# A nanobody against a Chlorobiaceae carrier domain-containing protein

The target is a carrier domain-containing protein from Chlorobiaceae, or possibly one domain of it: MASLSKDEIREQLLRYLDETFPLFDPEAPDDTPMTEHGVDSLGTTNIVVHLEQRYLIRIDDSEITRANLGSVGALANFLDAKLNA

The starting nanobody (VHH) is: QVQLVESGGGLVQAGGSLRLSCVVSGSISSSDAMGWYRQAPGKQRELVAAIHGSGRTNYVDSVKGRFTISKDNAKKTVYLQMNSLKPEDTADYFCNLQRLSTDDGGVWGQGTQVTVSS

Predicted complex (target, then binder):
Amino acid sequence: MASLSKDEIREQLLRYLDETFPLFDPEAPDDTPMTEHGVDSLGTTNIVVHLEQRYLIRIDDSEITRANLGSVGALANFLDAKLNA
Amino acid sequence: QVQLVESGGGLVQAGGSLRLSCVVSGSISSSDAMGWYRQAPGKQRELVAAIHGSGRTNYVDSVKGRFTISKDNAKKTVYLQMNSLKPEDTADYFCNLQRLSTDDGGVWGQGTQVTVSS
């Protein structure tokens, strides 16, 4: 029924990342590595906790990968799968 | 404004069952997600179970097969059926509502204590 579209997910992620990470560039391409936005391992942990709490999902340790979490595009795809698949 | 009121906690022996209820007062959207967190003394709060507007559910591994989250949209109530309770399930249980389609912050209930004796 009511579900978040991938575009809505992306916009929420951009807002969160821009508010949270001082070096984040919301105009960068979606495949830009999070490390280029200044996100280190602690930043990755903050993202995981945020997604779990904001969206009421579980992220297993095995899912904490560059393929899932390494860019805005990866994050959007991952969260879309968690909410809509 | 939205308020959440939990009930159903109490003292139960290991192997027993409890059913927690979370009644929502105020306006709720079909896109909202709801869930249960728990917090034992000295530990961090952890997500136990969640149910989304679609009916999709998720659970922490330690409760899979023992706990079931469900909802009754007419009563604006979310339930957590807790079976085969263990002493490690002892905690304050908190209901949480997240508005997925907006940037509004989530809403928390006051909590209900579950104590499982051996």

The site combines target helix residues, including Gln12, Arg15, Arg54 and Tyr55, with loop residues such as Leu4, Leu56 and Ala85. Target Leu56 is surrounded by binder Ala33, Tyr37, Leu47, Ala50, His52 and Gln98. From CDR3, binder Leu100 rests against target Leu4 and Tyr55, while binder Asp103 forms a salt bridge with target Arg15.

All structures and binding effects here come from computation, not experiment. Numbering is sequential along each chain rather than by an antibody scheme. Each round modifies the parent sequence, meaning the best design so far.

## Round 1: R56S + Q98K

The pair is computed to be neutral, so the parent sequence stays. In CDR2, Ser56 hydrogen-bonds to the target backbone at Lys82, where arginine reached Ala85. In CDR3, Lys98 still lies against target Arg54 and Leu56 but lacks glutamine's bond to the Gln53 backbone. New contacts with target Met1 and Leu83 may offset losses around Arg54 and Leu56.

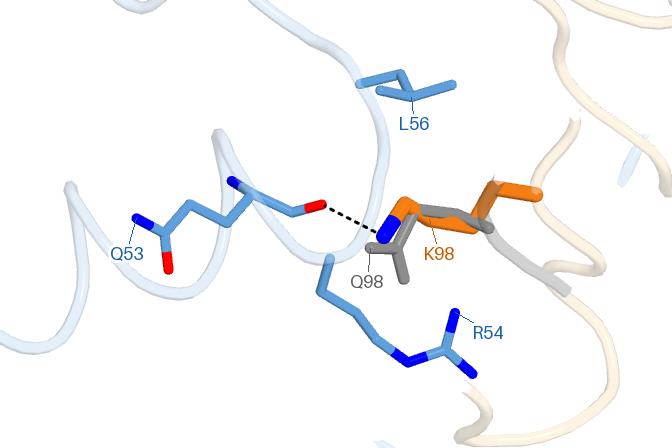
Q98K, with the old side chain in gray, the new in orange, and target Gln53, Arg54 and Leu56 in blue. Here and below, any dashes link polar atoms that lie close in one sampled model; the description keeps to bonds found in a majority of the models.

## Round 2: S30Y + S31T + Y59A + T102S

This set is predicted to weaken binding greatly. Binder Ser30 and Ser31 originally graze the target's N-terminus, and binder Tyr59 grazes target Arg58. The variant cannot be placed reliably, and those light contacts do not explain so large a loss.

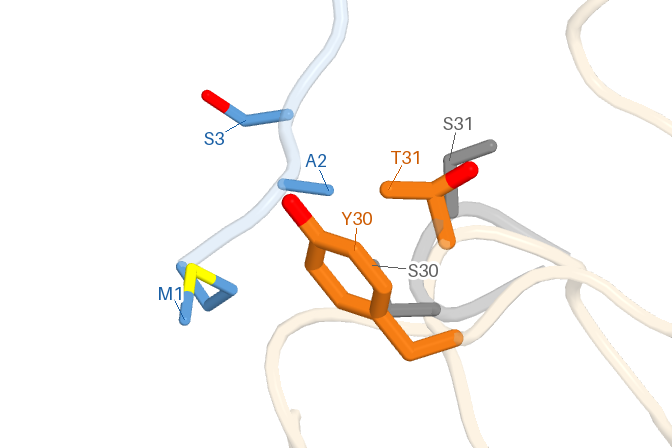
S30Y + S31T laid onto the parent's pose, near target Met1, Ala2 and Ser3.

## Round 3: R56S + S101A

Predicted binding is essentially unchanged, and neither replacement is kept. Binder Ser56 gives up arginine's hold on target Ala85, while contacts appear elsewhere with target Met1 and Leu83. Binder Ala101 is as peripheral as the serine was. The long arginine seems dispensable.

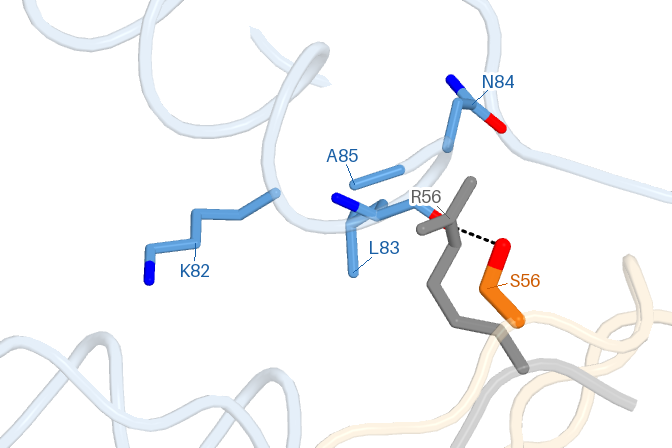
R56S beside target Lys82, Leu83, Asn84 and Ala85.

## Round 4: S31T + R56S + Q98K + R99N

The combination outperforms by a wide margin in silico and becomes the parent sequence. In CDR1, Thr31 has an extra methyl group and now packs against target Leu4. Binder Ser56 bonds to the target backbone at Lys82, and binder Lys98 at Gln53 and Arg54, despite the arginine's like charge. Binder Asn99 loses its predecessor's backbone bond to target Arg54, while binder Ser54 gains bonds to target Met1 and Leu83.

Since R56S + Q98K alone is neutral, adding S31T + R99N makes the difference. Better nonpolar packing and less positive charge near target Arg54 are both plausible reasons.

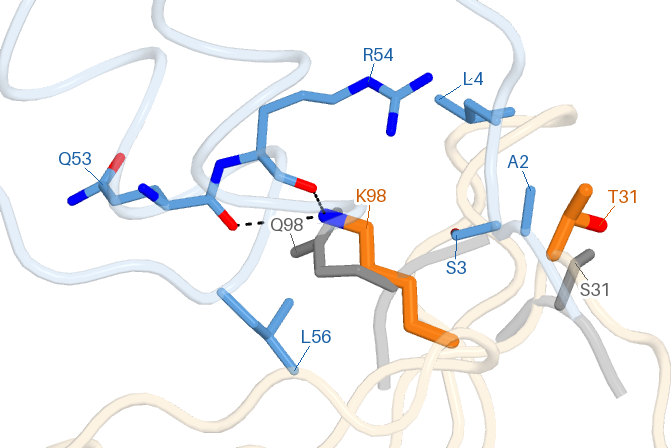
Q98K and S31T, with target Leu4, Gln53, Arg54 and Leu56.

## Round 5: T31I + S101T

The calculation strongly disfavors this pair. Binder Ile31 trades packing on target Leu4 for a backbone bond to Ala2, and binder Thr101 bonds through its backbone to target Gln12. Meanwhile, binder Ser54 and Lys98 lose their bonds to target Met1 and Arg54 respectively, suggesting that the added bulk shifts the loops.

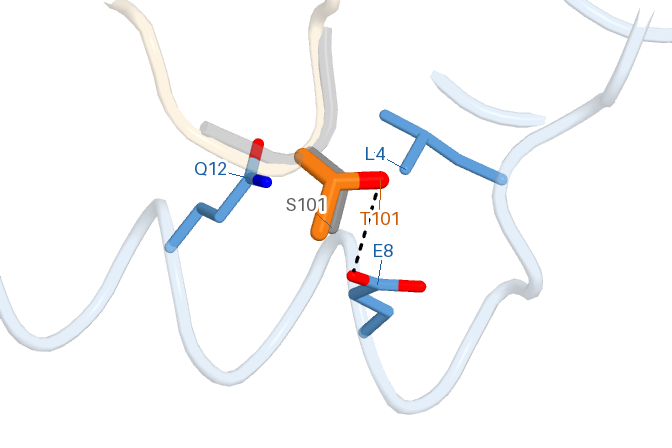
S101T near target Leu4, Glu8 and Gln12.

## Round 6: D104E + G105P

These CDR3 replacements are predicted to strengthen binding, and both are carried forward. Neither position touches the target consistently, before or after. Elsewhere, binder Ala33 regains target Leu56, and binder Lys98 exchanges its hydrogen bonds for packing against target Arg54. Proline may stiffen the loop in a useful shape, but the contacts do not establish a cause.

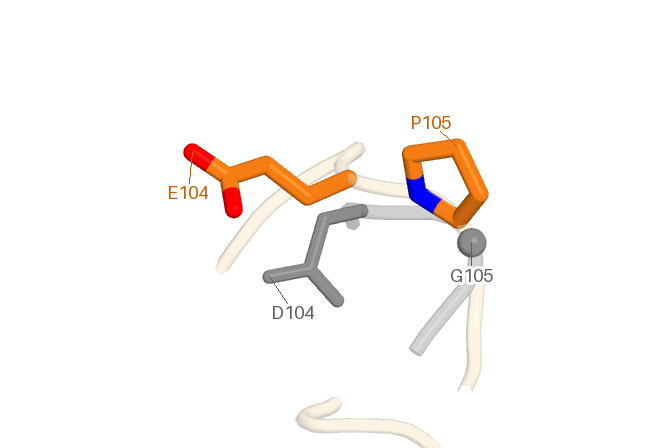
D104E + G105P, with no target residue close enough to draw.

## Round 7: T31I + A50K + S54D

The variant is predicted to bind far worse and has no dependable pose. In the parent sequence, Ala50 sits against target Leu56, and Ser54 bonds to the backbone of target Leu83. Lysine probably crowds a nonpolar spot, while aspartate cannot donate serine's hydrogen bond. T31I may also disturb the contact with target Leu4.

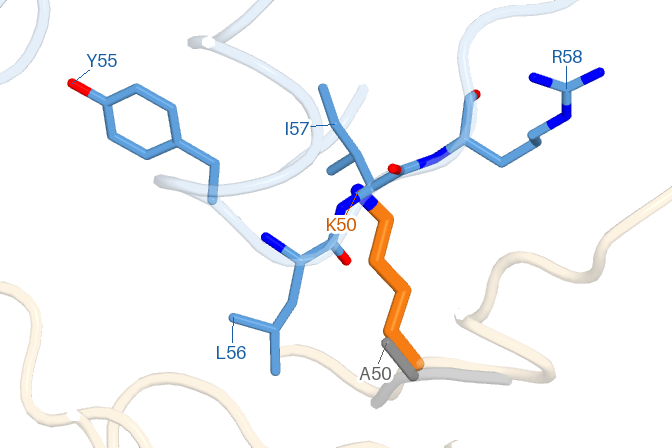
A50K laid onto the parent's pose, beside target Tyr55, Leu56, Ile57 and Arg58.

## Round 8: H52R + N58M + K98Y + L100Y

This set is computed to be highly unfavorable. It alters the heart of the interface, where binder His52 bonds to the target backbone at Tyr55 and Leu56, and binder Leu100 meets target Leu4, Tyr55 and Leu83. The larger side chains may not fit, though without a trustworthy pose none can be singled out.

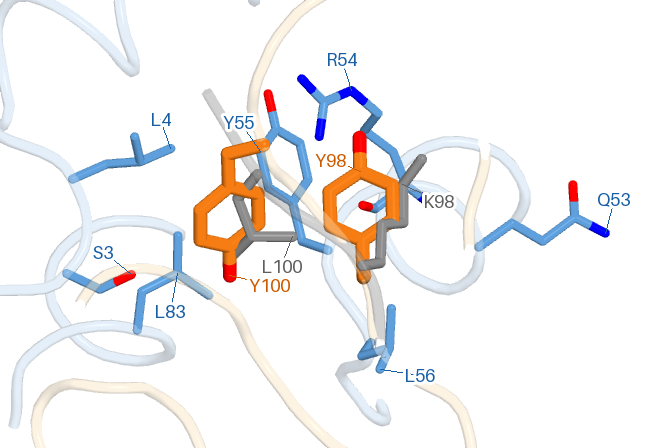
L100Y and K98Y superimposed on the parent's pose, with target Leu4, Arg54, Tyr55 and Leu56.

## Round 9: L100A + S101N

The pair underperforms badly in silico. Binder Ala100 keeps the backbone bond to target Arg54 but loses the one to Gln12, along with leucine's packing against Leu4, Tyr55 and Leu83. Binder Asn101 gains a hydrogen bond to target Gln12, apparently poor compensation for uncovering a hydrophobic patch.

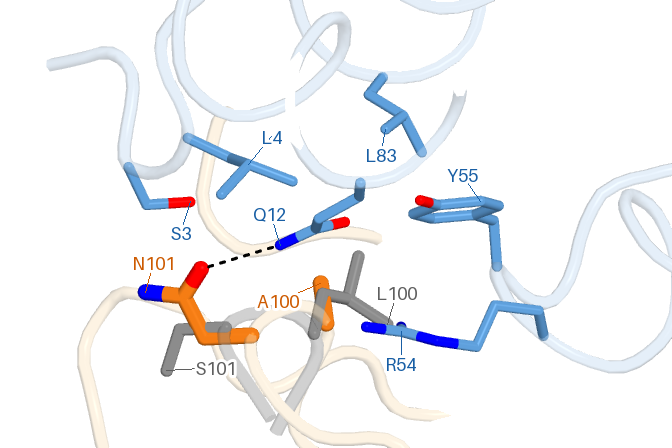
L100A + S101N among target Leu4, Gln12, Tyr55 and Leu83.

## Round 10: S30T + M34I + S56I

These replacements are predicted to weaken binding. Binder positions 30 and 34 stay marginal, while Ile56 swaps serine's bond to target Lys82 for packing along Leu83, Asn84 and Ala85. Binder His52 and Leu100 both lose target Leu83, so the new contact may come at the expense of more useful ones.

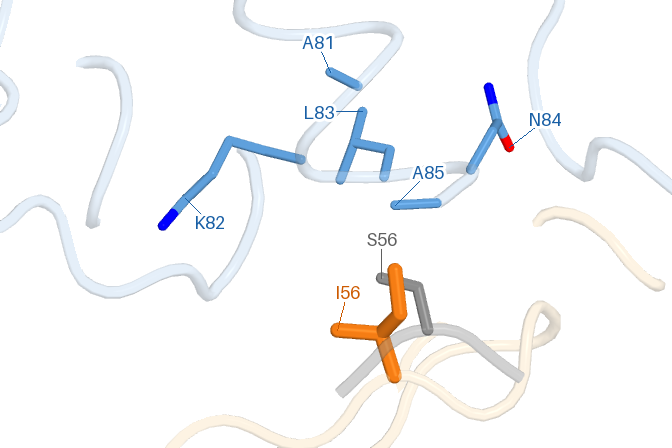
S56I alongside target Lys82, Leu83, Asn84 and Ala85.

## Round 11: T31L + N58V + L100E + D103G

The set is heavily disfavored by the calculation, which finds no convincing complex. Binder Glu100 would bring a charge to the hydrophobic patch that leucine covers, and Gly103 cannot keep aspartate's salt bridge with target Arg54. Either could be costly, as could the other changes.

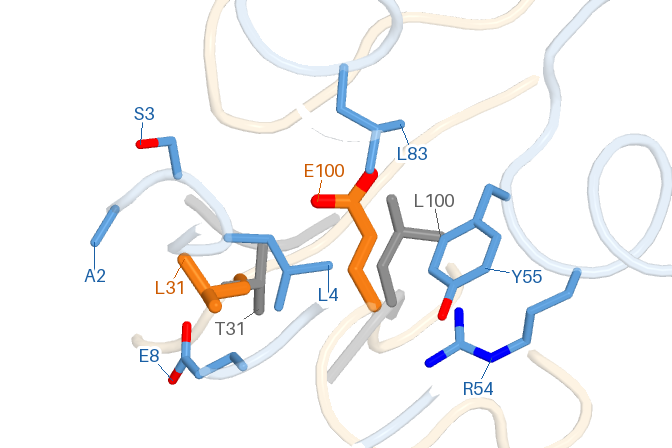
L100E and T31L, with target Leu4, Arg54, Tyr55 and Leu83.

## Round 12: S30E + N58D + N99G

Binding is predicted to be much weaker, and the pose is uncertain. In the parent sequence, Asn58 rests on target Ile57, while binder Ser30 and Asn99 only skim the surface. A carboxylate beside isoleucine or a looser CDR3 might be responsible.

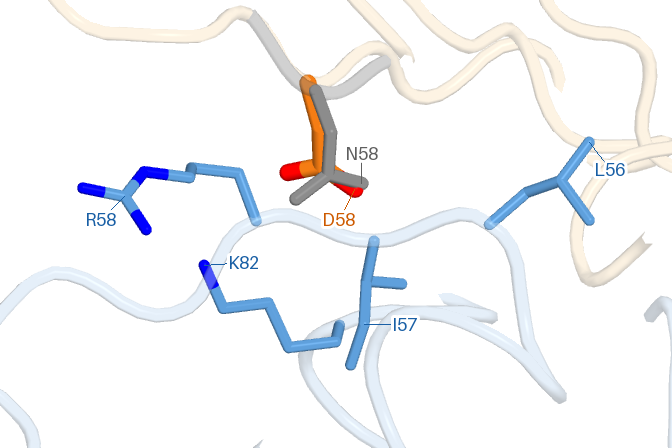
N58D laid onto the parent's pose, near target Leu56, Ile57, Arg58 and Lys82.

## Round 13: A50L + L100R

This pair is computed to be very unfavorable, with no well-defined binding mode. Binder Leu50 may be too large for alanine's place against target Leu56, as lysine may have been. Binder Arg100 would put a charge on the nonpolar surface of target Leu4, Tyr55 and Leu83.

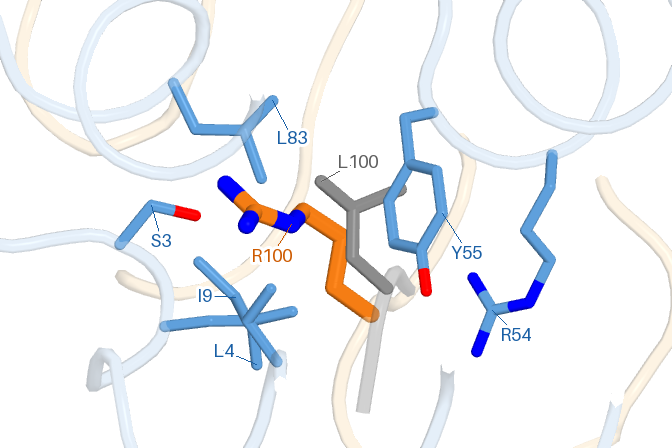
L100R superimposed on the parent's pose, among target Leu4, Arg54, Tyr55 and Leu83.

## Round 14: T31S + S54G + S101T

The variant greatly underperforms the parent sequence in silico. Binder Ser31 no longer reaches target Leu4, and binder Gly54 loses both the bond to target Leu83 and the packing on Asn84. Binder Thr101 remains peripheral. The losses suggest that small groups at the rim matter.

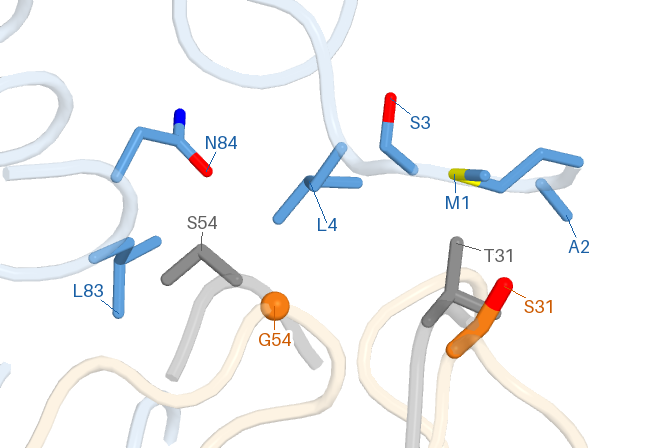
S54G and T31S, with target Leu4, Leu83 and Asn84.

## Round 15: T31S + S56G + N58T + T102G

This combination is predicted to bind much worse. Binder Ser31 only brushes target Leu4, binder Gly56 loses the bond to target Lys82, and binder Ala33 comes off target Leu56. Binder Thr58 and Gly102 preserve their predecessors' contacts. Added flexibility from the glycines may compound the losses.

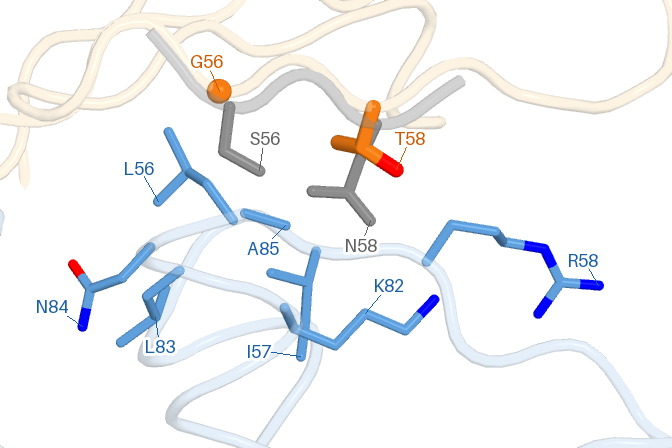
N58T and S56G near target Ile57, Lys82 and Ala85.

## Round 16: H52F + S54G

The calculation disfavors this CDR2 pair. Binder Phe52 lies against target Leu56 and Leu83, but its ring cannot make histidine's hydrogen bonds. Binder Gly54 again loses the bond to target Leu83, and the salt bridge from binder Lys64 to target Asp60 disappears. Extra packing seems not to repay the lost polar contacts.

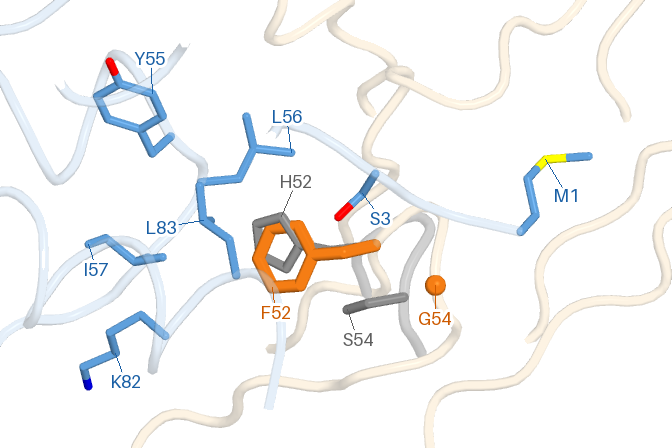
H52F + S54G beside target Tyr55, Leu56 and Leu83.

## Round 17: H52Y + N96Y + S101A

The set is computed to be favorable and becomes the parent sequence. Binder Tyr52 contacts target Leu56 and Leu83, as phenylalanine does, but also keeps a hydrogen bond to the Leu56 backbone. In CDR3, Tyr96 packs against target Leu56, which asparagine hardly reached. Binder Ala101 stays marginal, so the tyrosines are the likelier contributors, though neither is tested alone. The gain comes despite some lost contacts, including binder Lys64's salt bridge.

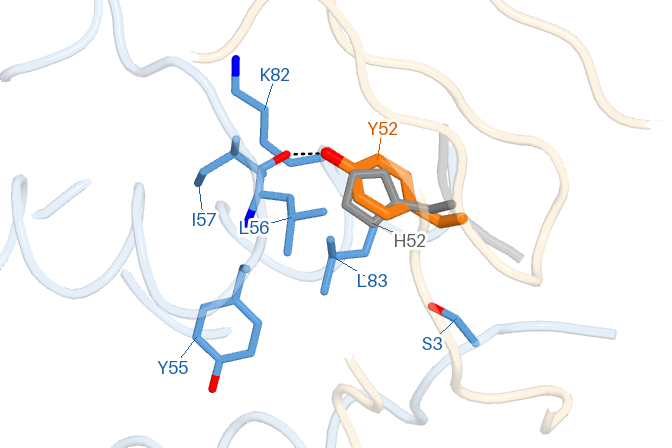
H52Y with target Tyr55, Leu56, Ile57 and Leu83.

## Round 18: S56Y + K98R + L100M

These replacements are predicted to weaken binding sharply. Binder Tyr56 loses serine's hydrogen bond, which in this parent sequence goes to target Ala85, and binder Ser54 loses its bond to target Leu83. Binder Arg98 and Met100 keep the old contacts and add target Leu56 and Leu4 respectively. Disruption of CDR2 is plausible, but the contacts do not clearly explain the size of the drop.

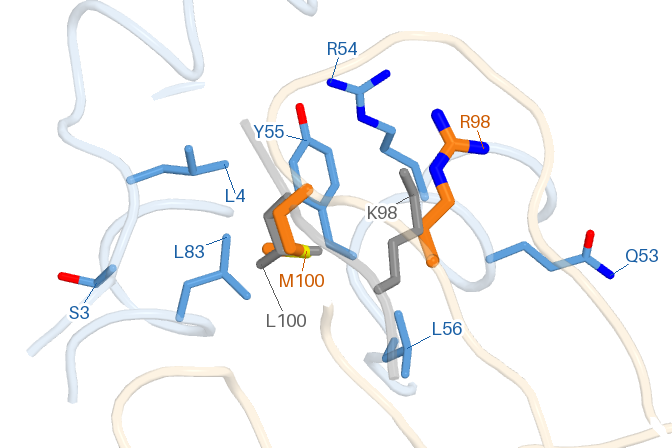
L100M and K98R among target Leu4, Arg54, Tyr55, Leu56 and Leu83.

## Round 19: G53T + S56V + Y59W + L100F

The variant is strongly disfavored by the calculation. Binder Phe100 keeps its backbone bonds and target Tyr55, but meets target Ser3 and Leu4 instead of Leu83. Binder Val56 and Ser54 lack the earlier bonds to the target's C-terminal backbone, and binder Thr53 and Trp59 make no lasting contact. A looser hold around target Leu83 may be the cost.

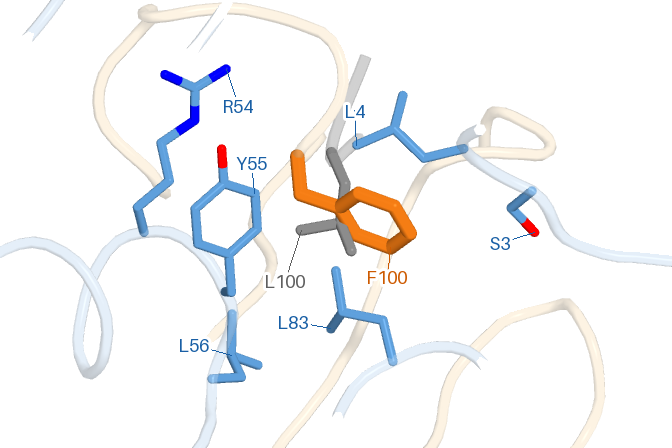
L100F beside target Ser3, Leu4, Tyr55 and Leu83.

## The resulting design

The best design comes from round 17 and is predicted to bind far better than the start, with a confidently modelled interface. It carries S31T + H52Y + R56S + N96Y + Q98K + R99N + S101A + D104E + G105P.

Its sequence is: QVQLVESGGGLVQAGGSLRLSCVVSGSISSTDAMGWYRQAPGKQRELVAAIYGSGSTNYVDSVKGRFTISKDNAKKTVYLQMNSLKPEDTADYFCYLKNLATDEPGVWGQGTQVTVSS

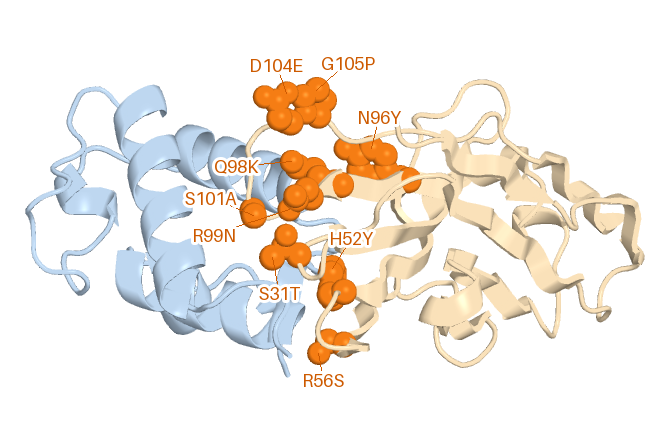
The final complex, with the target in pale blue, the binder in pale orange, and side chains that differ from the start as orange spheres.

## What this target wants from a binder

The predictions favor enclosing target Leu56 with small side chains at binder positions 33 and 50 and tyrosines at 52 and 96. They also favor leucine at binder position 100, against target Tyr55 and Leu83. Every variant replacing it is computed to be far worse, although, as throughout, other replacements come along.

Around this core, the predictions favor small hydroxyl-bearing residues: binder Thr31 against the target's N-terminus, and binder Ser54 and Ser56 bonding to its C-terminal backbone. CDR3 holds target Arg54 through Lys98 packing and the backbone at 100 and 102, while binder Asp103 pairs with target Arg15 and Arg54. Binder Glu104 and Pro105 are favored together without steady target contact.

The calculations argue against bulk at binder position 50, charge or altered shape at 100, and glycine or large nonpolar residues in place of the CDR2 serines at 54 and 56. A new contact is no guarantee of better predicted binding when it displaces those already there.